Variants of a nanobody against a PilZ domain-containing protein

Our target is a PilZ domain-containing protein from Mesorhizobium.

The target sequence, possibly a single domain of it: MATFPHVERRLHSREFVLKEATIVTGDASIRCSIRNQHEHGAELRVGSQVELPDRFTLIVPDDDAVYRAVVRWRRNERVGVQVFSNSMKG

The starting nanobody: QVQLQESGGGLVQPGGSLRLSCAASGFAVGDHQMYWVRQAPEKGLEWVSTIVRRSGNTYYKESVKGRFTVSRDNAKNTLYLQMNSLKPEDAAQYYCATDKDDGSVRPFDYRGQGTQVTVSS

Structure prediction before any mutation:
């Protein structure tokens, strides 16, 4: 997975810190955490029994932002998503 | 057909208040995540607030927290944004928005015409 070659930070400690986030699906708001985050993707930690649709809204207060997320893979409590925004941050 | 129509904008002094309304048709506002977004000259769309479908949980961008309140009236199919303690930096065209149900990956794809909020000193 390629990252930002011109924005090369040797140590991305913020990328290792769990960010709190909220998954918004159909009838549910589900608390989760972001374990890894790149410009176009993220790894989430979600309760292993939680059913998720292929697409959902991801609210990330620390980013002042809302993303559309598309599930790319899931292994138990770990969920890899592609994230999209309308180039907006709140 | 899906329509959103914003109203309630206007000219206010700093510190003033406005209440924006968003009348929706073609869908129920309680069944969709609803957003307020805004656009100032020279800027792209800026997320302001979210109210979550059904639960009604609310989220705000940091700079408006405590000053703005999003709410909805499901019986009138209307979304509201109460804006208090307005600042010059809040001046913008305000839109209500929702996501498409058609597999779109972009947020805020459906939005109305907007309503202008102007804050003059």
């Amino acid at each position: 997975m390629a990252t930002f070659p011109h924005v090369e930070r040797r140590l991305h400690s913020r990328e290792f810190v769990l960010k709190e986030a909220t998954i918004v699906t159909g009838d549910a708001s589900i608390r989760c955490s972001i374990r890894n985050q790149h410009e176009h993707g993220a790894e989430l930690r979600v309760g292993s029994q939680v059913e998720l649709p292929d697409r959902f809204t991801l609210i990330v207060p620390d980013d002042d932002a809302v993303y559309r997320a598309v599930v790319r893979w899931r292994r138990n409590e770990r969920v890899g998503v592609q994230v999209f925004s309308n180039s907006m941050k709140g | 057909q899906v329509q959103l129509q914003e109203s309630g904008g206007g000219l206010v002094q700093p510190g003033g208040s406005l209440r924006l309304s968003c009348a929706a048709s073609g869908f129920a506002v309680g069944d969709h995540q609803m957003y307020w977004v805004r656009q100032a000259p020279e800027k792209g769309l800026e997320w302001v607030s979210t109210i979550v479908r059904r639960s009604g949980n609310t989220y705000y961008k940091e700079s408006v927290k405590g000053r703005f309140t999003v709410s909805r009236d499901n019986a009138k199919n209307t979304l509201y944004l109460q804006m208090n303690s307005l600042k010059p930096e809040d001046a913008a065209q305000y839109y209500c928005a929702t996501d498409k149900d058609d597999g779109s990956v972009r947020p805020f794809d459906y939005r109305g015409q907007g309503t202008q909020v102007t804050v003059s000193s």

All structures and binding changes here are computed predictions, and none is a laboratory measurement.

We begin with G103T/F108N, both in the nanobody's CDR3, and computed binding goes down. In the starting design, the backbone of G103 hydrogen-bonds to target R55, and F108 rests against target V66 and M88. Asparagine is probably a poor match for those greasy side chains, but the mutant cannot be placed reliably, and either swap could be responsible. The start remains the running best.

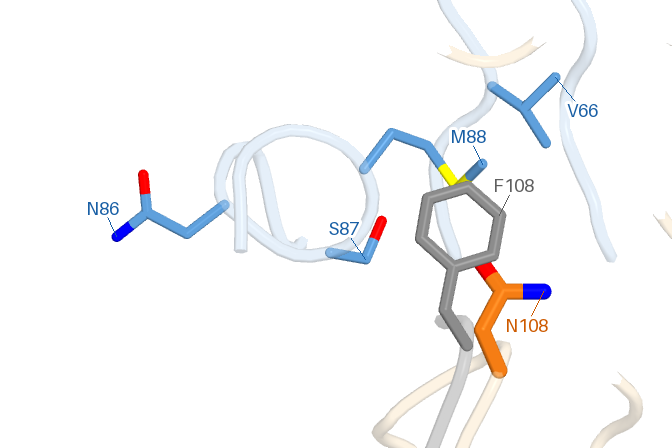
F108N beside target V66, N86, S87 and M88, with the old side chain gray, the new one orange and target residues blue. These views use one predicted model apiece and draw its polar contacts as dashes; a bond that most other predictions lack is treated as absent in the text.

With R54L/Y59R, in CDR2, computed binding also goes down. Leucine cannot make the salt bridge that R54 forms with target D27, and arginine replaces a ring that lies against target T22 and I59. Both losses are plausible causes, though the new pose is too uncertain to tell us more.

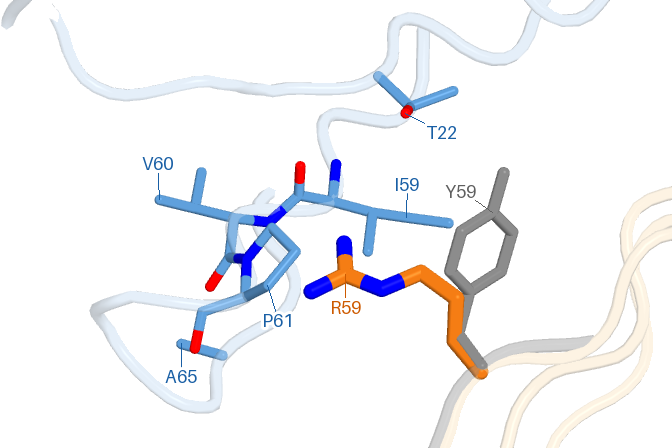
Y59R, overlaid on the earlier pose, near target T22, I59, V60, P61 and A65.

Now take G30I/D102E. Computed binding goes up. Position 30, in CDR1, has no stable contact before or after. D102 has none either, whereas E102 hydrogen-bonds through its backbone to target R68. The binder's S104 gains a backbone bond to the same arginine, P107 settles against it, and R53 forms a salt bridge with target D27. A better-seated CDR3 may be the reason, although we cannot separate the swaps. Both go forward in the running best.

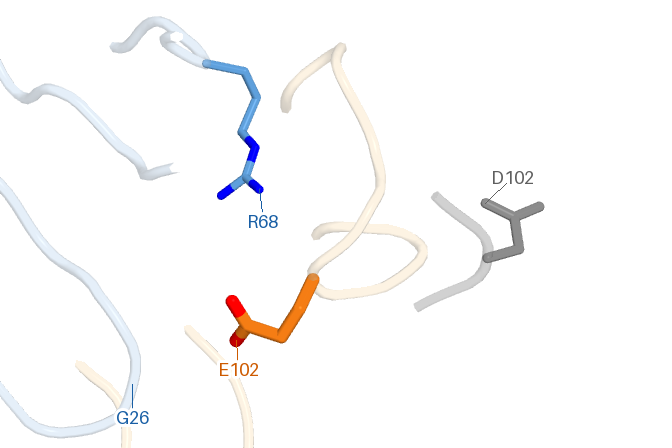
D102E with target G26 and R68, the earlier binder overlaid on the mutant's pose.

On that background, R53Y/S55R sends computed binding up. Tyrosine gives up the salt bridge to target D27, but stays against target G26 and hydrogen-bonds to its backbone. Glycine leaves the main chain exposed, which may suit a flat ring with a hydroxyl. The binder's new R55 only grazes target D27 and S29. Elsewhere, R106 and P107 gain contact with target N86 and Y67, respectively, while Q33 loses its bond to target G26 and F108 leaves target V66. This mutant becomes the running best.

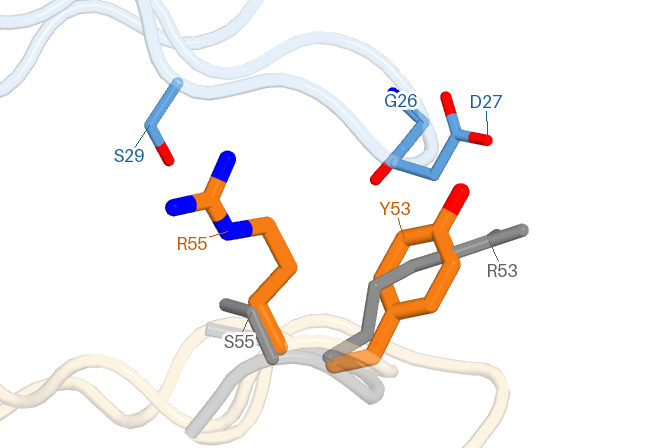
R53Y/S55R alongside target G26, D27 and S29.

Next comes Y35V/Y53F, and computed binding goes down sharply. Valine may be too short to reach target V66 as Y35 does, and phenylalanine lacks the hydroxyl that Y53 offers the backbone of target G26. Without a dependable pose, both explanations remain inferences.

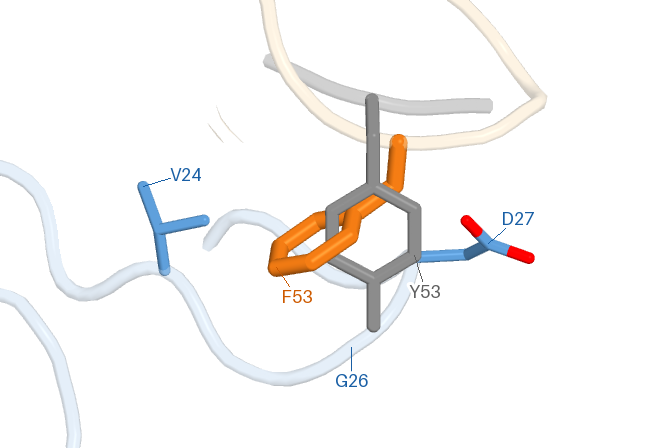
Y53F near target V24, G26 and D27.

For E102Q/R106Q, computed binding goes down a long way. Q102 keeps the backbone bond to target R68. Q106, however, abandons target S85 and N86, where arginine lay, and merely brushes target R68. Its neighbor P107 comes off target V66 and Y67, and Y53 loses its hydrogen bond while gaining contact with target D27. This suggests a loosened CDR3, although losing the charge at 102 could matter too.

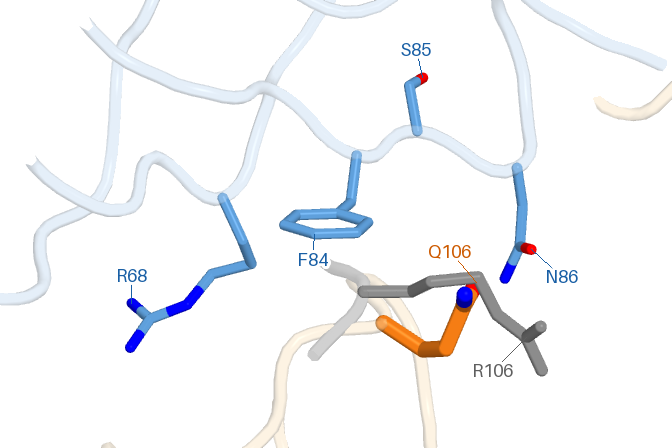
R106Q among target R68, F84, S85 and N86.

The pair E102Y/G103E takes computed binding down. Locally, things look attractive: Y102 keeps the bond to target R68, leans on target R55 and hydrogen-bonds to the backbone of target D54 and R55. E103 exchanges glycine's backbone bond for a salt bridge with that same R55. But Y35 loses target V66, and R106 loses target N86. Perhaps the new contacts come at the expense of the wider fit.

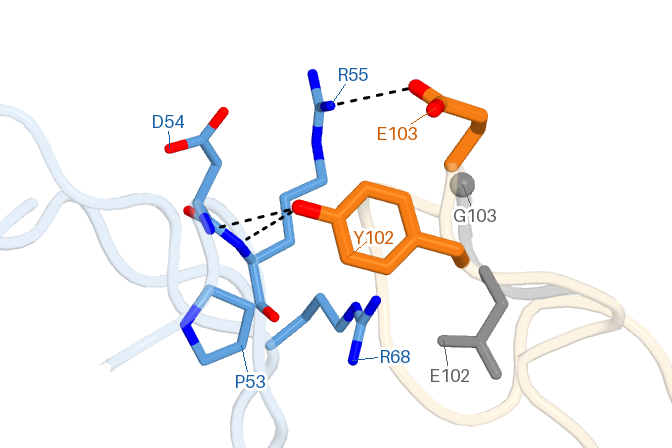
E102Y/G103E with target P53, D54, R55 and R68.

Consider Q33L/R55S, where computed binding goes up. In CDR1, Q33 touches target V24, while leucine reaches both V24 and T57. These strand residues offer methyl groups, so a nonpolar partner makes chemical sense. Returning binder position 55 to serine removes only glancing contacts, and Y53 loses its hydrogen bond to target G26, so that bond appears dispensable. Neither swap is tested alone, and both enter the running best.

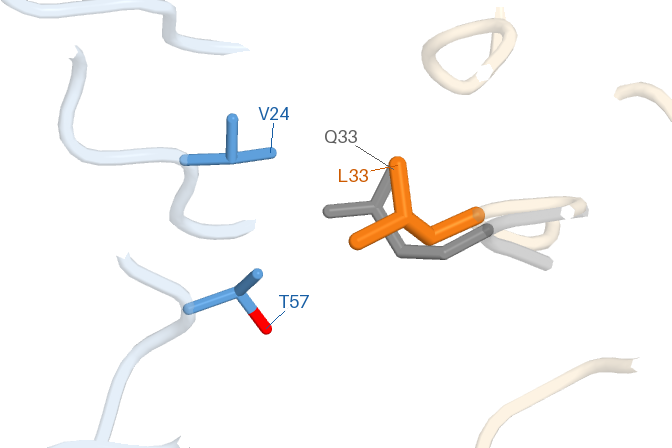
Q33L next to target V24 and T57.

With Y53R/P107V, computed binding goes down steeply. P107 nestles among target V66, Y67, R68, S85 and N86, with a backbone bond to N86. Valine retains only the packing against N86, and R106 loses its hold on target S85 and N86. Proline's compact, rigid ring may shape the loop for this site. Meanwhile, R53 touches target G26 but lacks tyrosine's contact with D27.

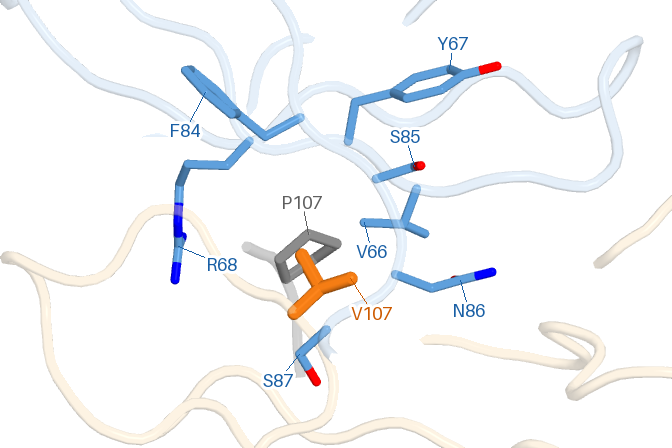
P107V amid target V66, Y67, R68 and F84 through S87.

Computed binding goes down heavily for E102G/R106G. G102 loses the backbone bond to target R68. G106 hardly reaches target N86, whereas arginine lay along S85 and N86 and bonded to the S85 backbone. The binder's S104 and P107 also let go of target R68. Glycines remove side chains and add flexibility, and either effect could unsettle CDR3.

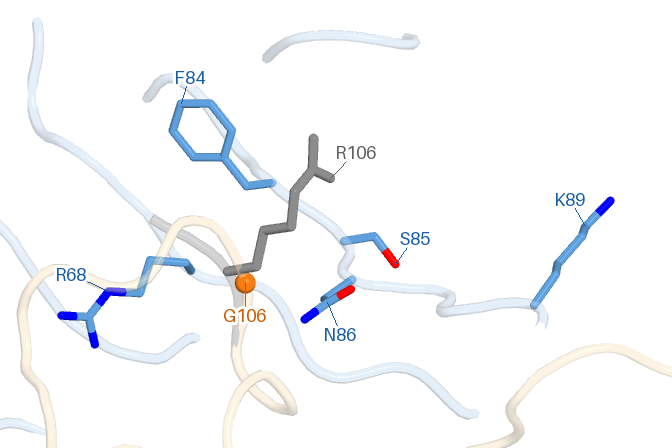
R106G with target R68, F84, S85, N86 and K89.

We turn to Y53H/P107F, and computed binding goes down. H53 hydrogen-bonds to the backbone of target G26 but lacks tyrosine's packing. F107 preserves much of proline's contact surface, which may explain a milder decline than with valine, yet loses target S85 and the bond to N86. R106 again disengages. The binder's D99 and D101 gain interactions with target R68, while its E62 approaches the like-charged target D62.

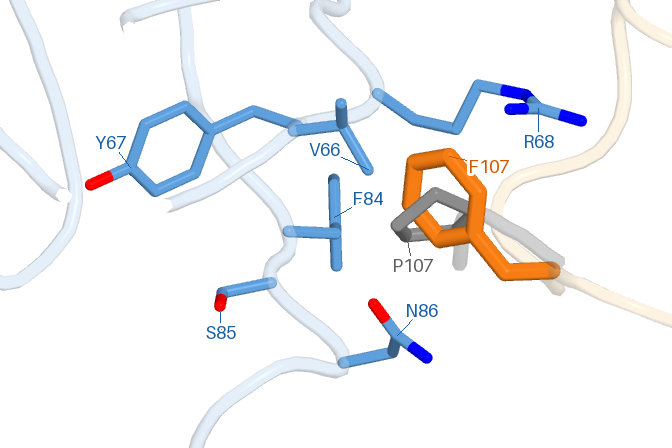
P107F among target V66, Y67, R68, F84, S85 and N86.

In the mutant E102T/D109N, computed binding goes down. T102 keeps the backbone bond to target R68, and position 109 skims target N86 either way. R106 slips off target S85, but otherwise the contacts explain little.

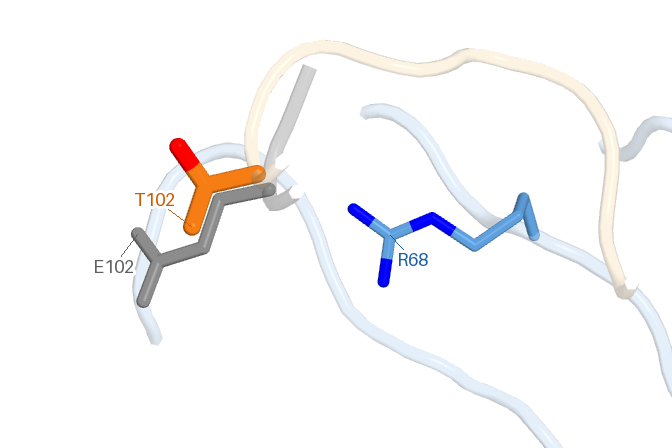
E102T beside target R68.

Swapping in Y59N/R106K brings computed binding down. The smaller N59 holds target I59 but loses T22. Lysine still touches target N86, without arginine's packing and hydrogen bond at S85, so positive charge alone may be insufficient there. V105 also leaves target F84, and a salt bridge from R54 to target D27 does not compensate.

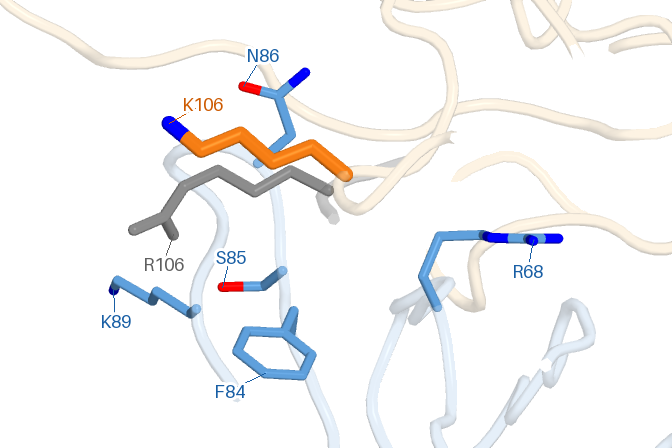
R106K near target R68, F84, S85, N86 and K89.

Under S55D/D109G, computed binding goes down by a wide margin. Binder position 55 has no lasting contact in either form, and glycine removes only a faint touch on target N86. The effect may be indirect, through the shape of CDR3, since R106 stops packing against target S85 and N86, and P107 leaves target Y67.

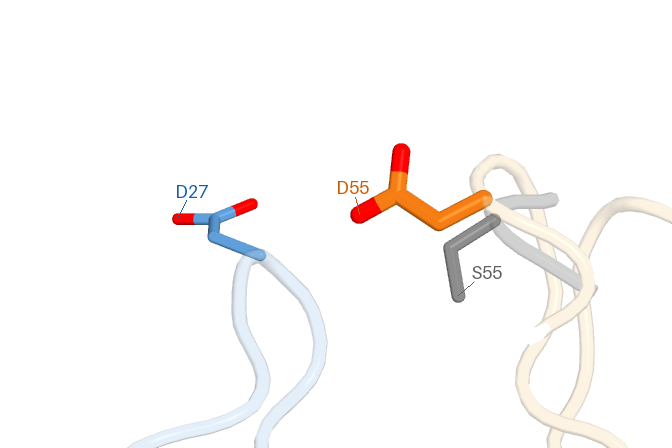
S55D shown with target D27.

Then there is Y53S/S55D, for which computed binding goes far down. Serine scarcely reaches target G26 and D27, which tyrosine covered. D55 hydrogen-bonds to target S29, but an acid near target D27 could be unfavorable, here and in the previous mutant. Despite gains elsewhere, including a salt bridge from D99 to target R68, R106 loses its packing and P107 parts from target V66.

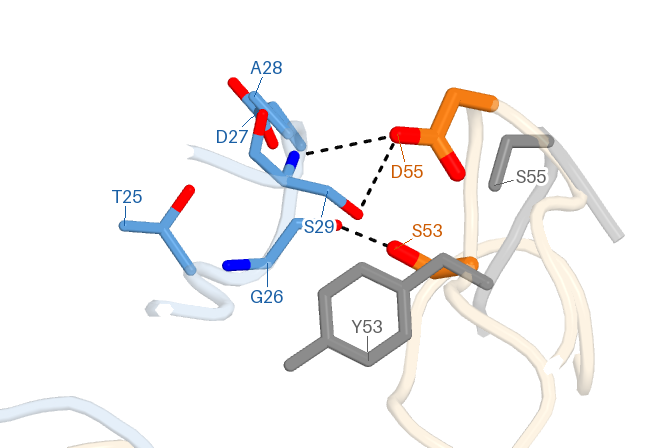
Y53S/S55D along target T25 through S29.

With E102D/D109L, computed binding goes down greatly. L109, like aspartate, only brushes target N86. D102 keeps the charge but is a carbon shorter, and the backbone bonds from positions 102 and 104 to target R68 disappear. R106 and P107 also shed some packing. This mirrors the earlier gain with glutamate, though again a second swap is involved.

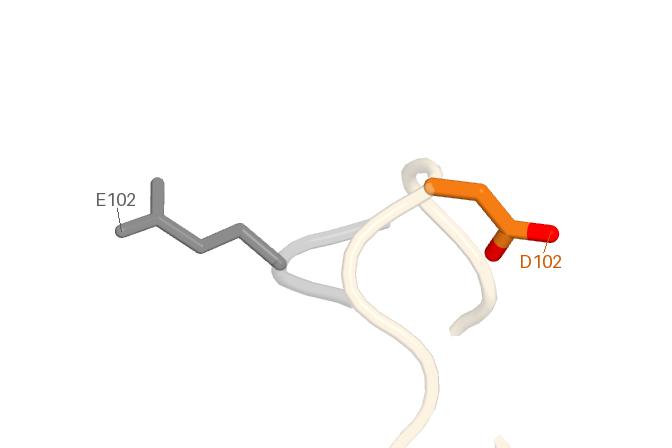
E102D, with the earlier binder overlaid on the mutant's pose and no target residue near enough to draw.

The best design overall is therefore G30I/Q33L/R53Y/D102E. Its computed binding is far above that of the start, and its interface is predicted with moderate confidence.

Its sequence is: QVQLQESGGGLVQPGGSLRLSCAASGFAVIDHLMYWVRQAPEKGLEWVSTIVYRSGNTYYKESVKGRFTVSRDNAKNTLYLQMNSLKPEDAAQYYCATDKDEGSVRPFDYRGQGTQVTVSS

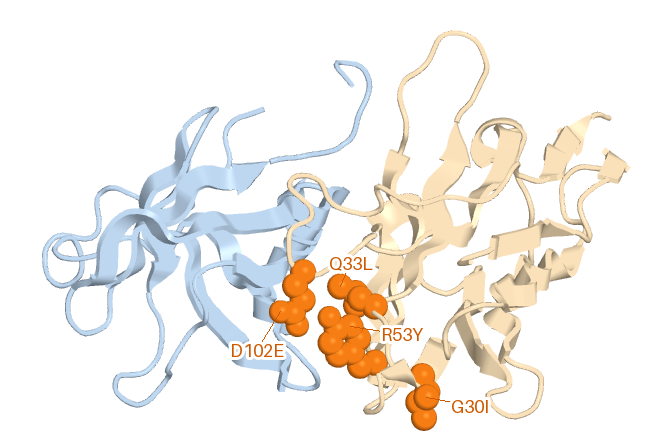
The whole final complex, with the target pale blue, the binder pale orange and side chains that differ from the start as orange spheres.

So what does this target want? The predictions favor a CDR3 seated against target R68 and F84 through N86. That means glutamate at 102, whose backbone joins that of S104 in bonding to target R68, arginine at 106 and proline at 107, flanked by nonpolar V105 and F108.

Across the target's strands, they favor nonpolar and aromatic side chains: L33 on target V24 and T57, Y35 and W47 on target V66, and Y59 on target T22 and I59. Tyrosine at 53 covers the target's G26 and D27 loop, and framework K61 pairs with target D64. I30 comes along without a clear role.

Because the swaps come in pairs, these preferences are inferences. Still, the predictions argue against shrinking the contacting aromatics, replacing R106 or P107, putting aspartate at binder position 55 or 102, or adding glycines to CDR3. They also favor keeping D109, even though it hardly meets the target.